# Side-chain replacements in a nanobody against a bacterial MarR-type protein

The starting design was a 119-residue nanobody modelled against a bacterial HTH marR-type domain-containing protein. It lay across the target's strands and adjoining loops, with CDR3 reaching a neighbouring helix.

Target: MIANEKDLLDNLIIDWKEERPDLDASAMLIVGRILKLGKILEKSASIALQDNNINYTDLDVLATLRRSGKPFELTPKQLMKDVLITSGAMTALLDRLEKLDLIYRSPDANDGRIKNASLTKKGIKLIDKAIEIRFNEADESISMLNKIEKENLSVLLKKMTLYFDSK

Starting design: QVQLVESGGGLVQPGGSLRLSCAASGFVSDILAMYWVRQAPGKGPEWLSHMNLVVDYKKYTDSVKGRFTISRDNAKNTLYLQMNSLKPDDTAVYYCVAAVRGEKTKEYWGQGTQVTVSS

Co-folded model of the target and the binder:
């Protein structure tokens, strides 16, 4: 049924077999689909959050501060380590969140040259609401999979993330 | 604007105690966090303690932990630093600092109060 339908990646394999039959592109059935789904799912999350005036990378930072426990405060280095997807441009992202009054910046108690990011009351209220929207959207994004399929996919993806986290 | 005025410094013998005060005025409702910072002669600033007013959390640097206590009187908008078991190495100018809400977080500093620990 779904296995008989072709998507972009199935066609990619067919086309490359015709043009370079000496090459094996079958890994792209996994790698290509992960890359394509990554873009689709990030956009889906940002659309779900539009009414909160934040995008996915904004939520990633705010959620990281929120789940770190009181005082909801991390150094930029700790943030870079703990965010789910956000990479690069952390300074510009923190500046945007500060202008929105969702975080404030304060000297670290151990090294005053480091400027921590801390949630404001507005930031706490926003993320507590937005994270419910995010988790509901995430549930919907995998709703075509049954319970066994979700579990199997999660384990396989975890195997991959653990491999790359160790490098 | 926020104005910060420190007081309570002075000369004290080793092992003694002092209580520093920092009176805040102006737009005090915009204060998000307050700090005690000291600067000894010929040294850079040392951030000693802070109080996160958003979630009511306190933190201390290791050199003063157990000896110094930060506290605040919300009704008087006054921050305190209780300093016990003072050592000559604690000799410095002590500053109160506030992180204040704005388009960019602003730091406001008081003028400082001198603490001298010597026999």

All structures and binding effects described here were computed, not measured. Numbering is sequential along each chain and follows no antibody scheme.

CDR1 and framework residue W47 covered the target stretch from Y104 to G112. CDR2 spanned target K70–F72, Y104, T120 and K121, while CDR3 formed salt bridges with target D95, D101 and K115.

## 1. L32→M, Y57→V and K104→T

Binder L32 had rested on target Y104, binder Y57 on target K70 and P71, and binder K104 had paired with target D95. Judged against the starting design, the variant's predicted hold was looser. It could not be placed reliably, leaving the responsible replacement unknown.

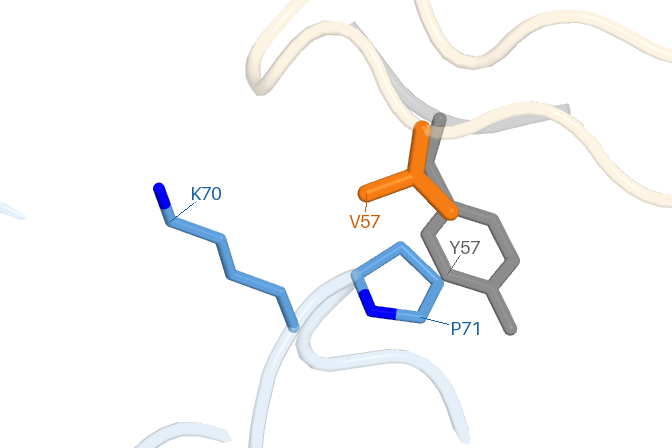
Y57→V beside target K70 and P71, with the old side chain gray, the new one orange and target residues blue. Dashes in these pictures mark polar contacts in a single prediction; the discussion ignores those that don't recur across predictions.

## 2. N52→M

In CDR2, N52 had hydrogen-bonded to target Y104. Modelling methionine there appeared to impair binding. No dependable pose emerged, although losing the polar contact may have mattered in this background.

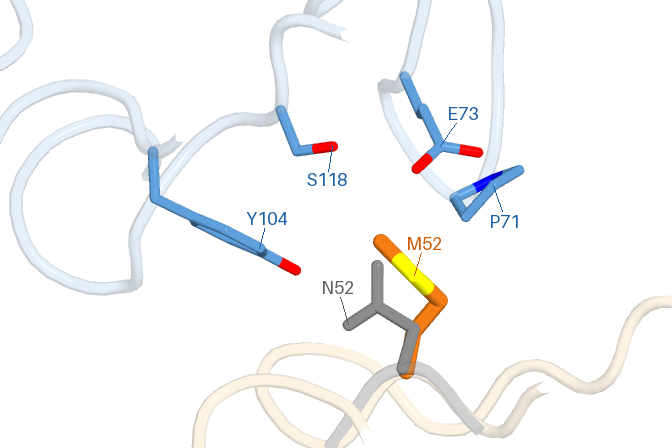
N52→M near target P71, E73, Y104 and S118.

## 3. H50→I and A99→V

H50 in CDR2 had only grazed target E73, as A99 in CDR3 had target R105. Versus the starting design, this variant was predicted to be the stronger binder, and both replacements were carried forward.

Binder V99 packed against target Y104 and P107, binder I50 just reached target A109, and binder Y35 gained a hydrogen bond to the target P107 backbone. Valine plausibly filled space that alanine had left open, but neither replacement was tested alone.

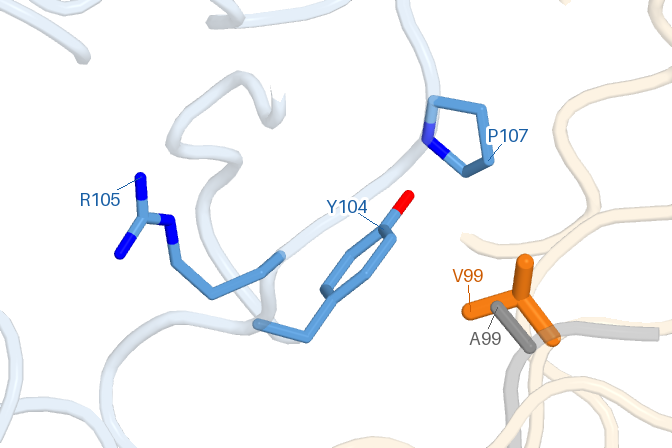
A99→V beside target Y104, R105 and P107.

## 4. N52→M

Binder N52, still hydrogen-bonded to target Y104, was replaced again, now alongside binder I50 and V99. On balance, predicted binding was about unchanged, and the replacement was not kept.

Methionine lay against target P71 and E73, while binder V99 shifted from target Y104 to S106. The new packing may have offset the lost bond in this background.

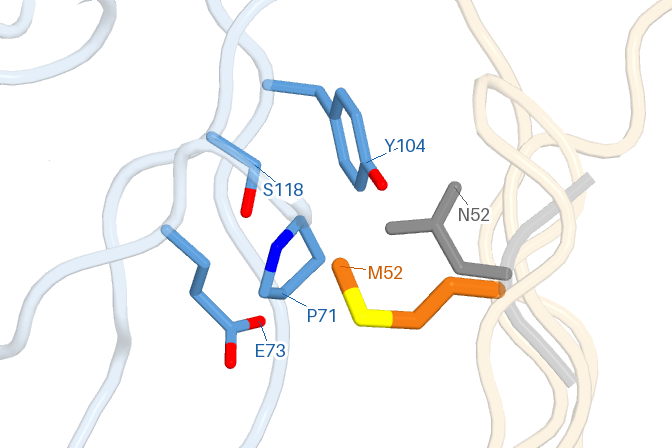
N52→M among target P71, E73, Y104 and S118.

## 5. V99→A, K104→I and E107→L

In CDR3, V99 had contacted target Y104 and P107. Binder K104 and E107 had formed salt bridges with target D95 and K115, respectively, the glutamate also touching target P107. Predicted affinity fell sharply relative to the best design so far.

No reliable pose was found. Nonpolar side chains cannot keep salt bridges and alanine offers less packing, so several losses may have combined.

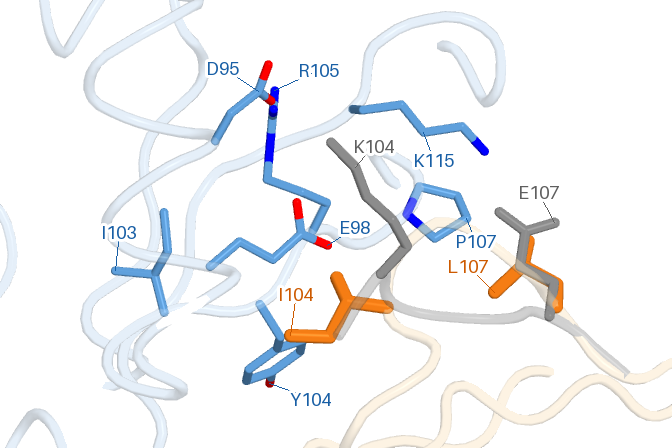
K104→I and E107→L, laid onto the earlier design's pose, near target D95, P107 and K115.

## 6. V54→E

V54 in CDR2 had sat against target Y104, T120 and K121. Compared with the best design so far, the variant's modelled hold was firmer, and E54 was retained.

Glutamate still packed against target T120 and K121 and added a hydrogen bond to that lysine's backbone. Binder R101 also regained packing with target D101. The new bond, perhaps helped by a negative charge near lysine, probably explained the gain.

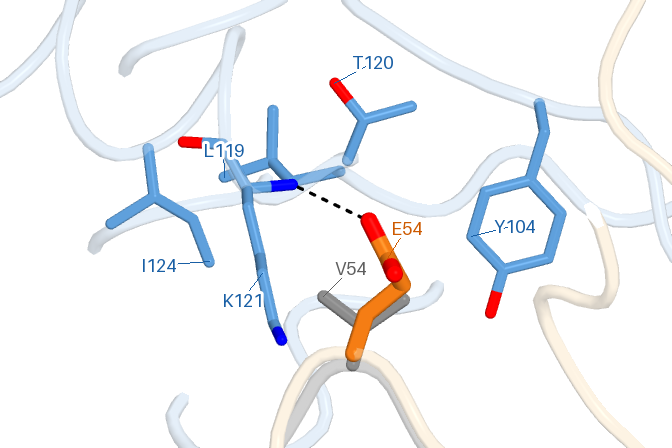
V54→E beside target Y104, T120 and K121.

## 7. E54→V and V99→A

Binder E54 had engaged target T120 and K121, and binder V99 had touched target Y104. Restoring both starting residues appeared to impair modelled binding severely.

V54 recovered its original packing without the backbone bond, and A99 made no lasting target contact. Both losses may have contributed.

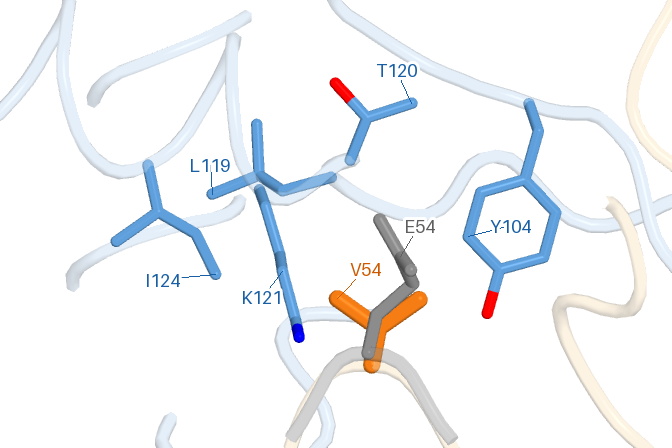
E54→V beside target Y104, T120 and K121.

## 8. G102→Y

G102 in CDR3 had only brushed target E98. Versus the best design so far, the variant was expected to be the weaker binder.

Tyrosine found no consistent partner, while binder K104 gained packing with target E98. These contacts did not explain the decline; the loop may have needed glycine's flexibility.

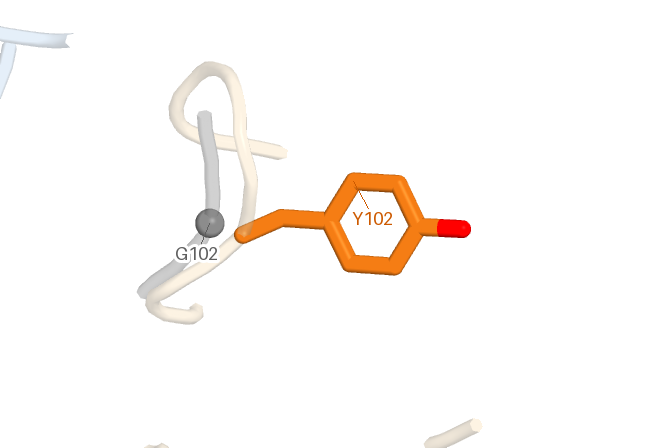
G102→Y, with no target residue close enough to be drawn.

## 9. E54→R

Binder E54 had packed against target T120 and K121 and bonded to the latter's backbone. With arginine, the result was much poorer predicted binding.

The variant's placement was uncertain. A positive charge near target K121 was probably unfavorable, consistent with glutamate outperforming neutral valine here.

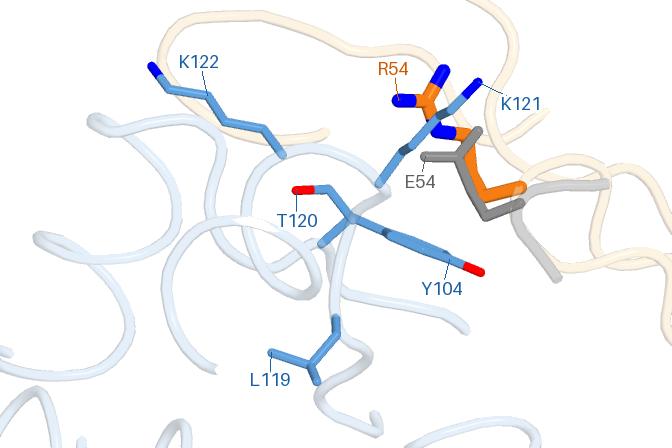
E54→R near target Y104, T120, K121 and K122.

## 10. T105→P and E107→R

In CDR3, T105 had hydrogen-bonded to target E98 and the target R105 backbone, while binder E107 had contacted target P107 and K115. Computed affinity dropped far below that of the best design so far.

No trustworthy pose resulted. Proline lacks threonine's hydroxyl and backbone NH, and arginine would face a like charge in target K115, so either could have been damaging.

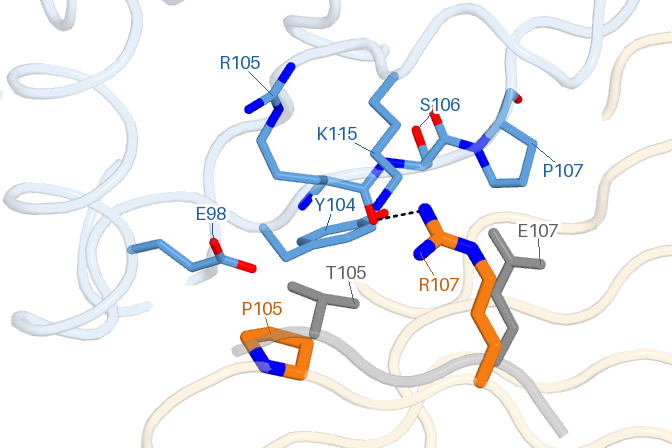
T105→P and E107→R near target E98, R105, P107 and K115.

## 11. A33→R, N52→M and K106→R

A33 in CDR1 had scarcely reached target Y104, to which binder N52 was hydrogen-bonded. K106 in CDR3 had no stable partner. Judged against the best design so far, the predicted hold was firmer, and all three replacements were carried forward.

Binder R33 formed a salt bridge with target E73 and hydrogen bonds with target Y104, S106 and S118. Binder M52 rested on target P71, and binder R106 remained unengaged. Binder D56 took over from V55 in bonding through its backbone to target K70. Arginine's reach into a polar patch offered a plausible explanation, though A33→R was never isolated.

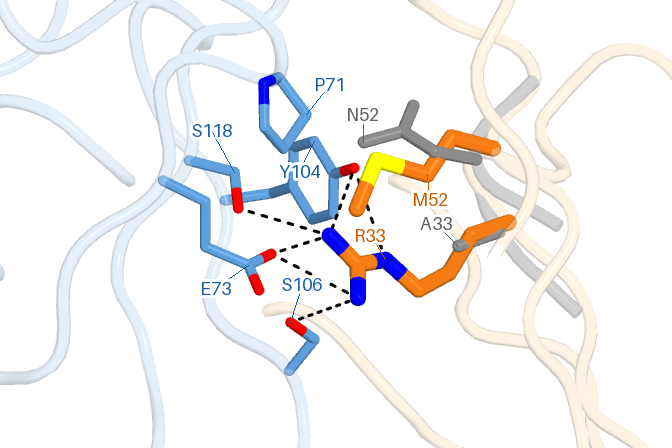
A33→R and N52→M among target P71, E73, Y104, S106 and S118.

## 12. G102→K and T105→F

Binder G102 had lightly touched target E98, and binder T105 had hydrogen-bonded to target E98 and R105. In the model, this pair appeared to weaken binding greatly.

The complex had no well-defined arrangement. Bulky phenylalanine may have disrupted threonine's bonds, although losing glycine could also have hurt.

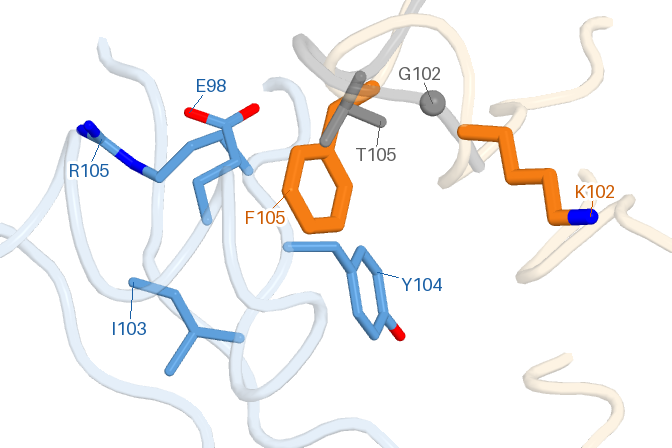
T105→F and G102→K, laid onto the earlier design's pose, near target E98, Y104 and R105.

## 13. Y35→R and L53→F

Y35 in CDR1 had lain against target P107 and bonded to its backbone, while L53 in CDR2 had skimmed target K121. Relative to the best design so far, the variant was predicted to bind more weakly.

Both new side chains made only marginal contact. Binder V55 gained packing with target K70, but binder W47 lost target P107 and binder E107 lost its salt bridge. Removing the aromatic ring may have unsettled this patch, though the two replacements were not separated.

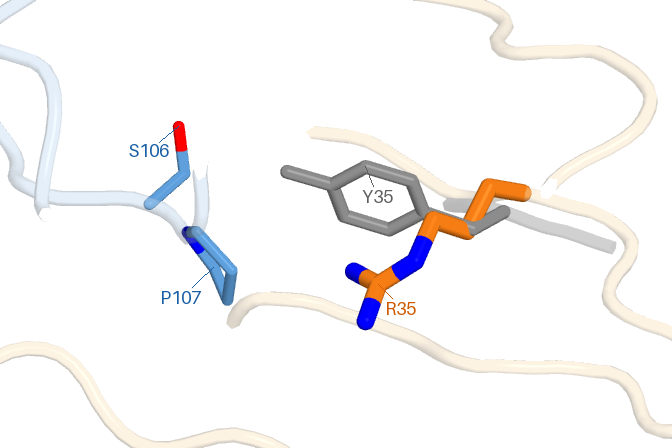
Y35→R beside target S106 and P107.

## 14. Y35→P

Binder Y35, with its packing and hydrogen bond at target P107, was next replaced alone. The outcome was far poorer computed binding.

Proline made no persistent contact, binder V99 lost target Y104, and the bond to target K70 moved from binder D56 back to V55. As with arginine, the side chain probably could not reproduce tyrosine's fit, and proline may also have distorted the backbone.

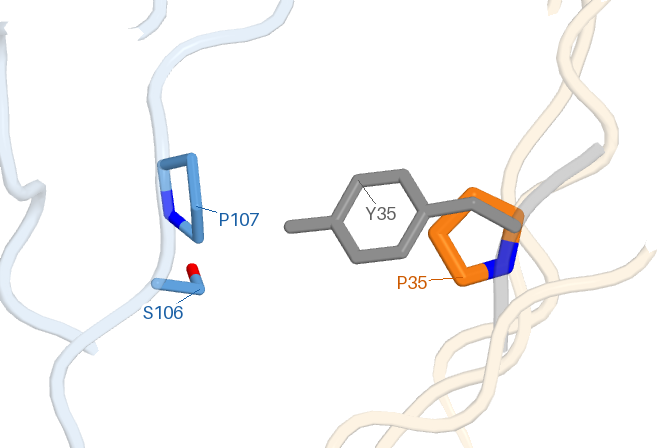
Y35→P beside target S106 and P107.

## 15. D56→N and E107→K

The backbone of D56 in CDR2 had bonded to target K70, and binder E107 had met target P107 and K115. Predicted affinity fell steeply from the best design so far.

No pose could be assigned with confidence. Asparagine could in principle keep a backbone bond, so repulsion from target K115 was a plausible but unproven cause.

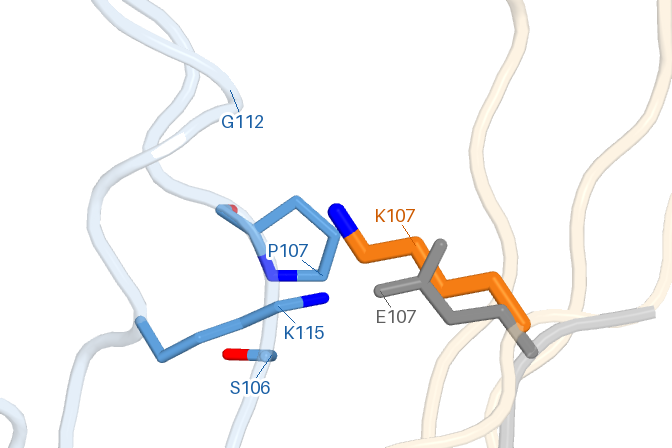
E107→K, laid onto the earlier design's pose, near target P107 and K115.

## 16. M52→N, E54→V and K104→R

Binder M52 had touched target P71, binder E54 had bonded to the target K121 backbone, and binder K104 had paired with target D95. Against the best design so far, the modelled hold was much looser.

Binder N52 only grazed target P71 and Y104, and binder V54 packed without the hydrogen bond. Binder R104 lost the salt bridge despite keeping the charge, and binder R33 lost its bond to target S118. The accumulated polar losses probably accounted for the decline.

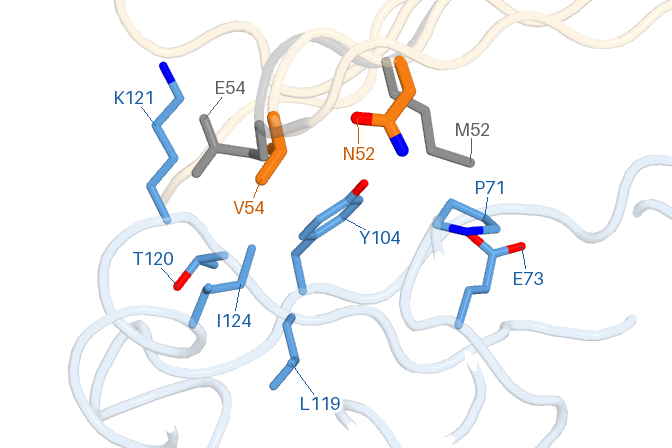
E54→V and M52→N near target P71, E73, Y104, T120 and K121.

## Final design and interface preferences

The best design overall was variant 11, carrying A33→R, H50→I, N52→M, V54→E, A99→V and K106→R. It was predicted to bind far better than the starting design, with moderate confidence in its interface.

Final design: QVQLVESGGGLVQPGGSLRLSCAASGFVSDILRMYWVRQAPGKGPEWLSIMMLEVDYKKYTDSVKGRFTISRDNAKNTLYLQMNSLKPDDTAVYYCVAVVRGEKTREYWGQGTQVTVSS

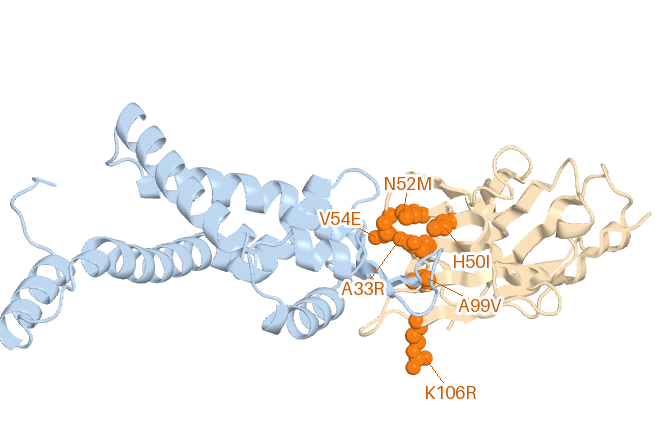
The final complex, with the target pale blue, the binder pale orange and side chains that differ from the start as orange spheres.

The predictions favored covering target Y104 and P107 with nonpolar or aromatic side chains, supplied by binder L32, V99, Y35 and W47. Binder M52, V55 and Y57 similarly covered target P71.

Around this packing, they favored matched polar groups: arginine at binder position 33 facing target E73, glutamate at 54 beside target K121, and glutamate at 107 facing target K115. In CDR3, R101 and K104 complemented target D101 and D95, while the small, polar binder T105 bonded to target E98 and R105.

Single replacements argued against arginine at binder position 54, proline at 35 and tyrosine at 102. Combined replacements suggested, less directly, avoiding the loss of binder K104, T105 or E107.